Reading a minibinder's interface with Skeletonema marinoi calmodulin

The target, listed as calmodulin from Skeletonema marinoi and possibly just one domain of it: MREMGLCLNSEENYDGAFEYLSKAADLDDLEAHYQLSIMYQKGNGVEKDEQMEAYHLEVAAIAGHPKARHNLGCIEGDNGRQQRAAKHLIISASLGDDLSLDELKIEYATGRGYVSKEDFAAALRAHQAAVASMKSPQRDEAACGPMWAWVRTGDSETLGQ

The starting design, a 66-residue minibinder with three helices: SPLADRIGREAQELKRMAPSDPDGPRSPEGQRFRARAASLAREHLEVLAAEGDEEAKEKLRLFNAN

Co-folded model of the target and the binder:
């Protein structure tokens, strides 16, 4: 279901993609929740809806999806909740997300006060450990639900975590 | 320090720039924006450290450890 939804999405068959991804999300596929959040963000196959975007991001983020956690932090920051945004960024980086780590470094360096030395140091260590874990095919497959550690999703990143 | 403040703001602005690529901040163009922003963030700390800011010196050590 997820693979078909990702394929249809890349072909801009958004109504078909939304149906397949919705069914996969009903089965707790966290990558499907992440992809649905992108559809609501952009208005692909559905009307743009920040609340539905946030809902699907929260479901995926709670399950440990790093990119979903990052994007949830972006929504918090856009709504002026900078401390909450920083907390999501720390969590996402700790899960191995490279974009979140880069952004965390910049936020830490600029001294805006939302990221402590202790949180930054811990996030660096956790990110390194998470990235090291992602190089294990068996672990990646187990962490991503329906079995693919080696198949890239439509966003060109590894599955989950 | 006015210089450090300007460089820090530029790093933050560059970090949040939307690239033209369809994959946004995770695209190759988005990676280049982050690389430039990280360079400015390092320069921000270097200016502060040269001015005697002990916190900036500590941040530089940790920033550079990765």
């Amino acid at each position: 279901m997820r693979e078909m939804g990702l394929c249809l999405n890349s072909e801009e068959n958004y109504d078909g993609a939304f149906e397949y991804l919705s069914k996969a999300a009903d089965l707790d596929d966290l990558e499907a929740h992440y992809q649905l959040s992108i559809m609501y963000q952009k208005g692909n196959g559905v009307e743009k809806d920040e609340q539905m975007e946030a809902y699907h991001l929260e479901v995926a983020a709670i399950a440990g999806h790093p990119k979903a956690r990052h994007n949830l932090g972006c929504i918090e920051g856009d709504n002026g909740r900078q401390q909450r945004a920083a907390k999501h960024l720390i969590i996402s980086a700790s899960l191995g997300d490279d974009l979140s780590l880069d952004e965390l470094k910049i936020e830490y360096a600029t001294g805006r006060g939302y990221v402590s030395k202790e949180d930054f140091a811990a996030a660096l260590r956790a990110h390194q450990a998470a990235v090291a874990s992602m190089k294990s095919p068996q672990r990646d497959e187990a962490a991503c639900g329906p079995m693919w550690a080696w198949v890239r999703t439509g966003d060109s990143e590894t599955l989950g975590q | 320090s006015p210089l450090a403040d300007r460089i820090g703001r530029e790093a933050q602005e560059l970090k949040r720039m939307a690239p033209s690529d369809p994959d946004g901040p995770r695209s190759p163009e988005g990676q280049r924006f982050r690389a430039r922003a990280a360079s400015l963030a390092r320069e921000h700390l270097e200016v502060l450290a040269a001015e005697g800011d002990e916190e900036a010196k500590e941040k530089l050590r940790l920033f550079n450890a990765n």

The site is mostly helical. A target stretch from L99 to T110 mixes nonpolar side chains, such as I106 and A109, with the charged D102, E103, K105 and E107. Nearby lie K67, H70, N71, C74, D78 and the loop residue D97, as well as K117 and F120. Residues numbered above 66 belong to the target, and lower numbers are the binder's unless marked otherwise.

Every structure and outcome here is computed, with no affinity measured. Each variant is made from the best design so far and compared with it.

Q: Would A11G, K15R and R26K let the binder outcompete the starting design? In helix 1, A11 grazes I106, while K15 lies against E103 and I106 and forms a salt bridge with E107. The loop residue R26 touches K67 and L99 and pairs with D97.

A: No, it is predicted to lose heavily, and no reliable pose emerges. Both swaps of basic residues keep their charge, so shape may matter, or glycine may loosen the helix.

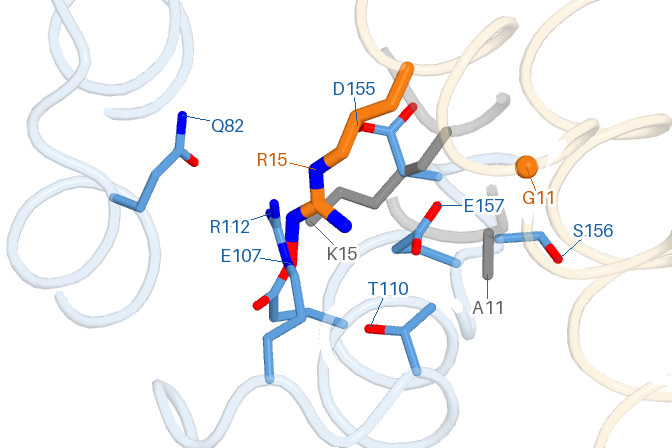
K15R and A11G with target E107, T110 and R112; in close-ups, old side chains are gray, new ones orange and target residues blue. Dashes in these pictures mark polar contacts in a single prediction; the description keeps to bonds found in a majority of the models.

Q: Is binding preserved with K15L, P19T and D53S? K15 has its salt bridge to E107, while P19 in helix 1 and D53 in a loop make no lasting target contact.

A: Preserved and greatly improved, in the prediction, so all three are carried forward. L15 rests on E103, I106 and E107, T19 reaches C74, and S53 stays off the target. The salt bridge is evidently dispensable in this combination, though the credit cannot yet be divided.

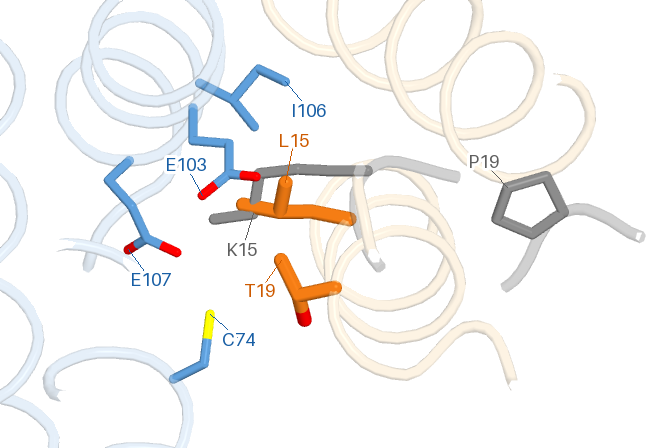
K15L and P19T with target C74, E103, I106 and E107.

Q: Does R26K alone push affinity up or down? R26 pairs with D97 and lies against L99 and the similarly charged K67.

A: Down, the prediction says. Lysine only brushes L99 and loses the salt bridge. Arginine's longer reach and broad, flat tip probably supply something that charge alone cannot.

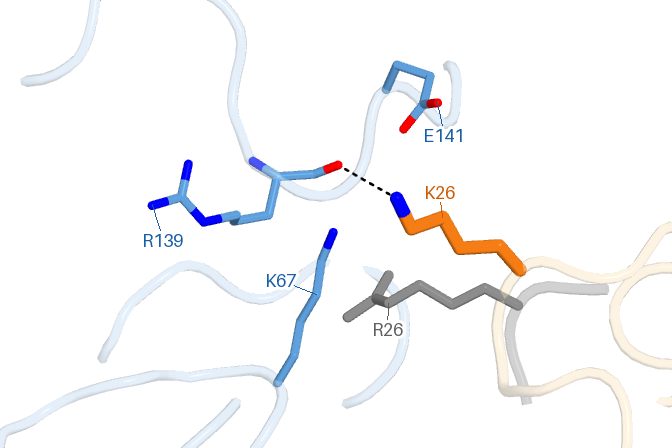
R26K with target K67, R139 and E141, the old binder overlaid on the new pose.

Q: Would a variant with L15N, K59E and F63M beat the best design so far? L15 covers E103, I106 and E107. In helix 3, K59 leans on Y108 and hydrogen-bonds to its backbone, and F63 sits on K105 and A109.

A: No, it is expected to fall far behind, with no dependable pose. A polar residue beside I106, a reversed charge and a lost aromatic ring could each contribute.

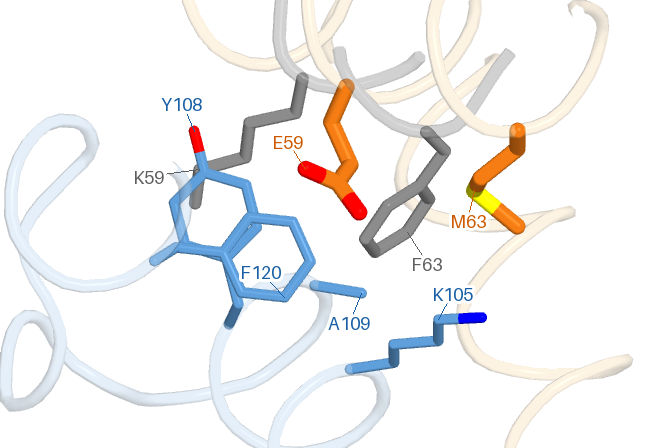
K59E and F63M with target K105, Y108, A109 and F120, the variant overlaid on the earlier pose.

Q: Does binding hold up under T19P, which restores the original proline? T19 touches C74.

A: No, predicted binding drops sharply. Proline makes no lasting contact, and L15 and R34 lose touch with E107 and D102 respectively. This isolates threonine as important to the improved design, perhaps because it both reaches C74 and, unlike proline, can donate a helical backbone hydrogen bond.

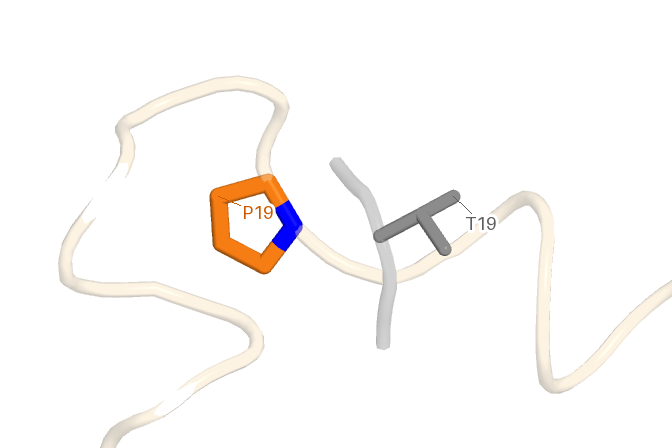
T19P, the old binder overlaid on the new pose, with no target residue near enough to draw.

Q: Which way do Q12L, L15F and R26I move affinity? Q12 in helix 1 rests on T110, L15 covers I106 and its acidic neighbours, and R26 pairs with D97.

A: Far down, by prediction, with no trustworthy pose. Isoleucine cannot form the D97 salt bridge, which is a plausible cause, but the other mutations may share the blame.

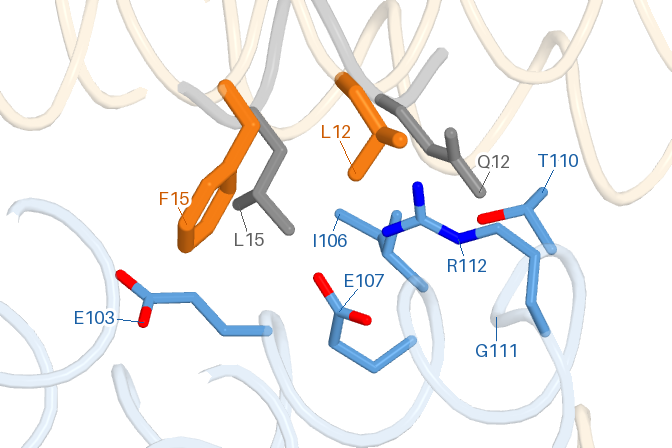
L15F and Q12L with target E103, I106, E107 and T110, the variant overlaid on the earlier pose.

Q: Would Q12D, H44R and F63E make a stronger competitor? Q12 and H44, in helix 2, both touch T110, and F63 covers K105 and A109.

A: No, it would plausibly lose, according to the model. D12 gains a salt bridge with R112 and R44 a hydrogen bond to the A109 backbone, but E63 barely reaches K105. The new polar contacts may not repay the lost aromatic packing.

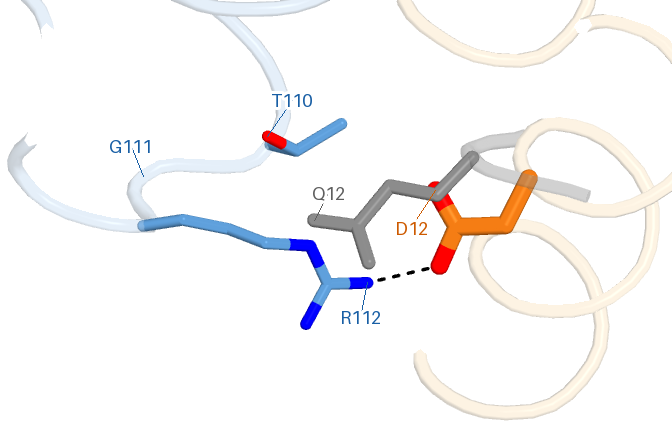
Q12D with target T110, G111 and R112.

Q: Is binding preserved with Q12M, L15F and A38S? Q12 touches T110, while L15 and the helix 2 residue A38 both meet I106.

A: No, it is predicted to be reduced. M12 keeps T110, F15 shifts from E107 toward L99 and D102, and S38 only skims D102 and I106. A polar serine may suit the I106 surface poorly, though its effect is not isolated.

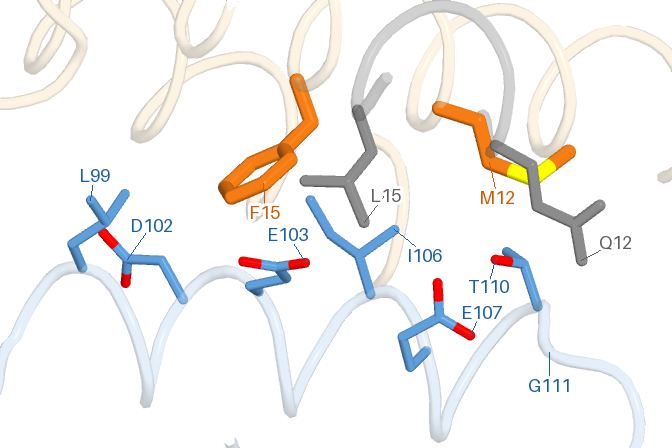
L15F and Q12M with target L99, D102, E103, I106, E107 and T110.

Q: Do R26A and A41R raise or lower affinity? R26 contacts K67, D97 and L99, and A41 in helix 2 sits against I106.

A: They lower it greatly in the prediction, leaving no reliable pose. Alanine cannot reach D97, and a long, charged arginine may crowd I106.

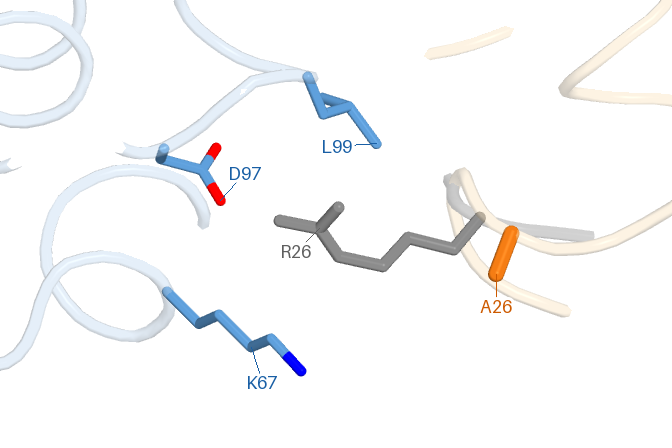
R26A with target K67, D97 and L99, the variant overlaid on the earlier pose.

Q: Would L15M, R34W and A41L outcompete the best design so far? L15 and A41 touch I106. R34 in helix 2 lies along L99, D102 and E103, forming a salt bridge with the last.

A: No, a heavy loss is predicted, and the pose is uncertain. Tryptophan removes a positive charge from an acidic patch, and position 41 may have little room for leucine.

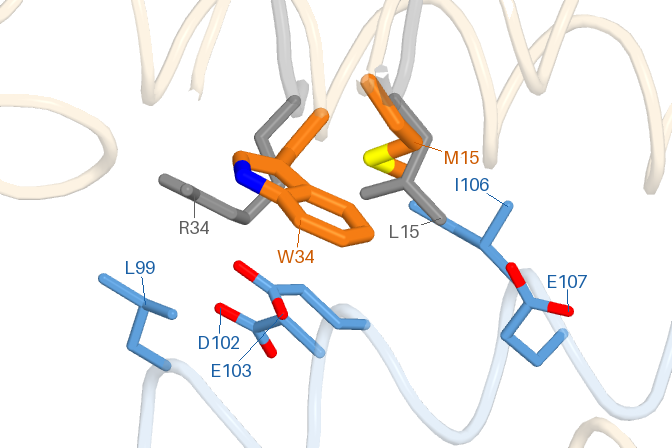
R34W and L15M with target L99, D102, E103, I106 and E107, the variant overlaid on the earlier pose.

Q: Is binding maintained with L3E and A65Q? Neither L3, early in helix 1, nor A65, in the tail, has a steady target contact.

A: Maintained and improved, the model suggests, and both are carried forward. Neither new residue holds on to the target in this variant, so the contacts do not explain the gain.

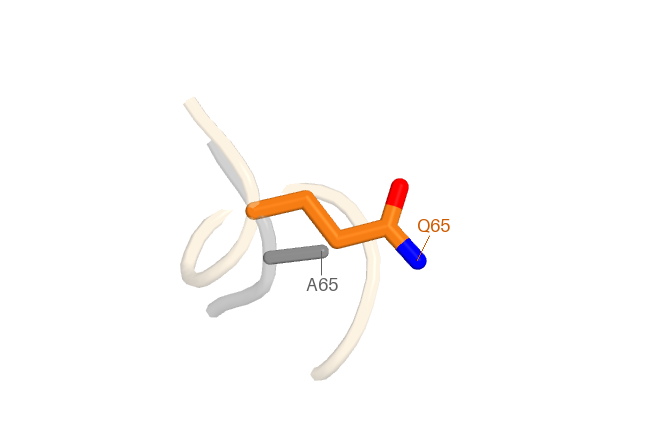
A65Q, with no target residue near enough to draw.

Q: Do Q12N, D23L and P25I push affinity up or down? Q12 now hydrogen-bonds to T110 and R112. In the loop, D23 grazes the target's Q41 and K42, and P25 nestles against H70, N71 and C74.

A: Steeply down, as computed, with no convincing pose. Asparagine may be too short for glutamine's hydrogen bonds, and losing proline could unsettle the loop.

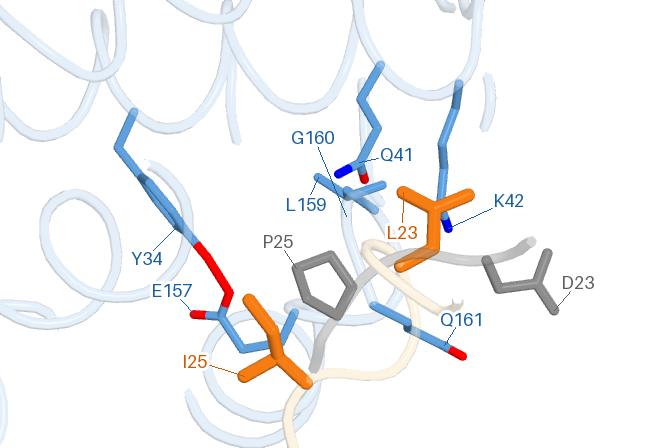
P25I and D23L with the target's Y34, Q41 and K42, the variant overlaid on the earlier pose.

Q: Would R26L with L62F come out ahead? R26 now touches N71 and hydrogen-bonds to H70, besides meeting K67, D97 and L99. L62 in helix 3 rests on Y108 and F120.

A: No, it is predicted to trail. F62 keeps its partners and adds A121, but L26 has no steady contact. As with R26K, losing arginine is the likely cost.

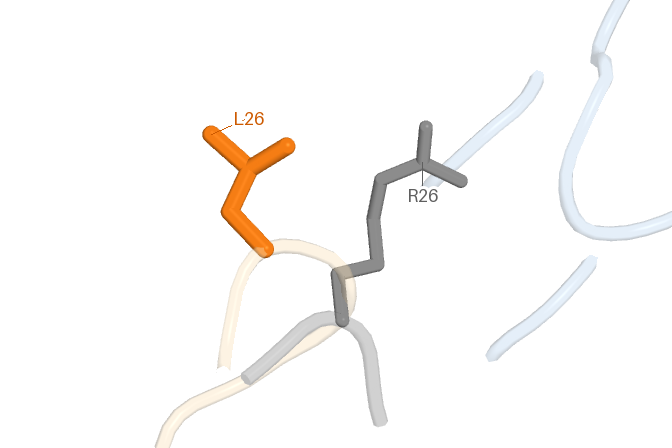
R26L, the old binder overlaid on the new pose, with no target residue near enough to draw.

Q: Does binding survive S27L intact? This loop serine makes no lasting target contact.

A: No, modelled binding is reduced. Leucine makes none either, but its neighbours shift: P22 and D23 gain contacts, while P25 loses N71 and C74 and R26 loses H70. Serine may help shape the loop.

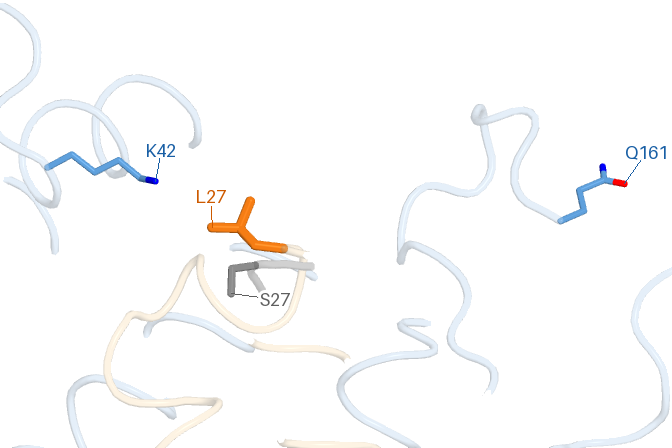
S27L with the target's K42 and Q161.

Q: Does A38L move affinity up or down? A38 touches I106.

A: Up, in the prediction, and the mutation is kept. Leucine spans D102, K105 and I106, probably filling space that alanine left open. Elsewhere, T19 gains a hydrogen bond to D78, the P22 backbone gains one to the target's Q41, and L62 reaches K117.

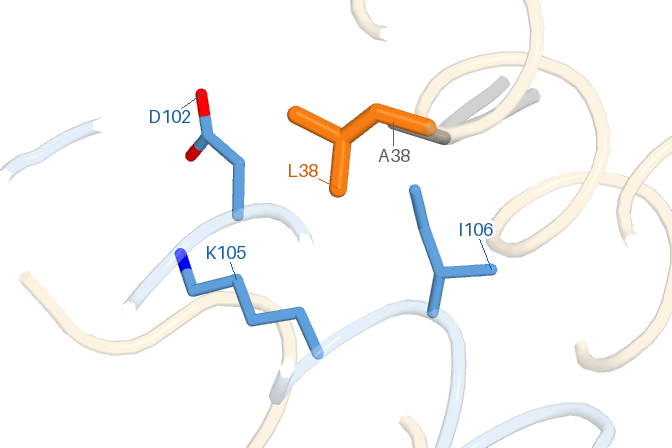
A38L with target D102, K105 and I106.

Q: Would Q12F, R34K and E58Y outcompete the best design so far? Q12 hydrogen-bonds to T110, R34 pairs with E103, and E58 in helix 3 pairs with K117.

A: No, it is expected to lose by a wide margin. F12 merely brushes E107, while K34 and Y58 keep their packing but form no salt bridges. The combined loss of polar links is a likely reason.

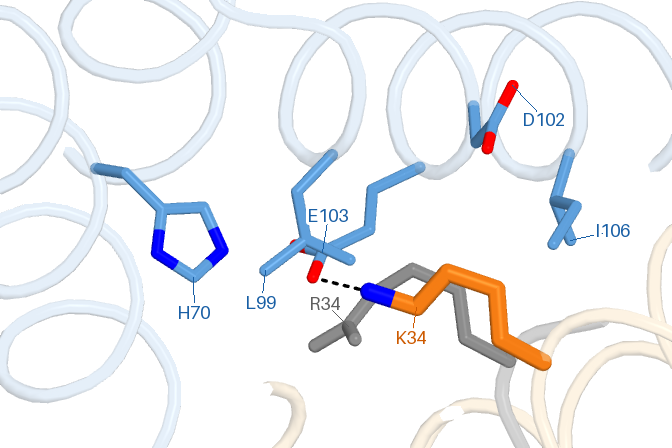
R34K with target H70, L99, D102, E103 and I106.

Q: Is binding preserved with E51Q? E51 in helix 2 has no steady target contact.

A: Yes, predicted binding is essentially preserved, though the mutation is not adopted. Glutamine also stays clear of the target. The hydrogen bond from T19 to D78 disappears, which suggests that it is not critical.

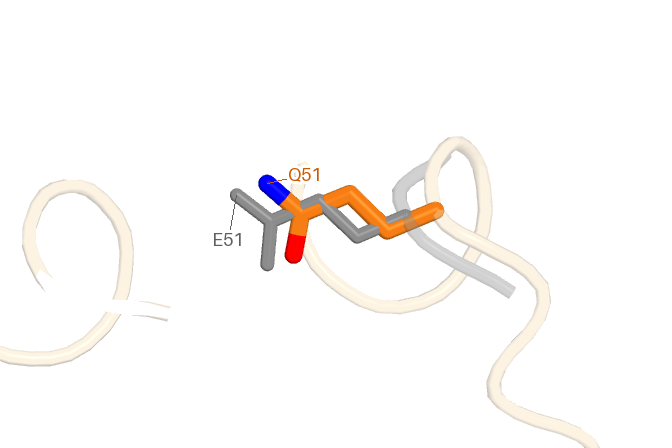
E51Q, with no target residue near enough to draw.

The best design overall carries L3E, K15L, P19T, A38L, D53S and A65Q, and is predicted to bind far better than the start, with a confidently modelled interface.

Its sequence: SPEADRIGREAQELLRMATSDPDGPRSPEGQRFRARALSLAREHLEVLAAEGSEEAKEKLRLFNQN

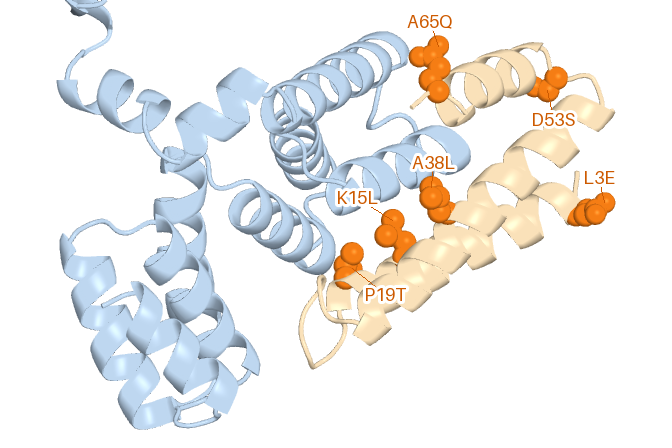
The final complex, with the target pale blue, the binder pale orange and side chains that differ from the start as orange spheres.

The predictions favor nonpolar cover around the target's I106, from L15, L38 and a small A41. Helix 3 adds K59 and L62 against Y108, and F63 against K105 and A109. Single mutations give the clearest support to leucine at 38, threonine at 19 beside C74, and arginine at 26 reaching D97. The favored designs also keep Q12 at T110, P25 against H70, N71 and C74, and salt bridges from R34 to E103 and E58 to K117, although these were changed only in groups.

They argue against proline at 19, leucine at 27 and replacing R26, even with lysine. More tentatively, they disfavor bulk at 41, serine at 38 and giving up the aromatic ring at 63.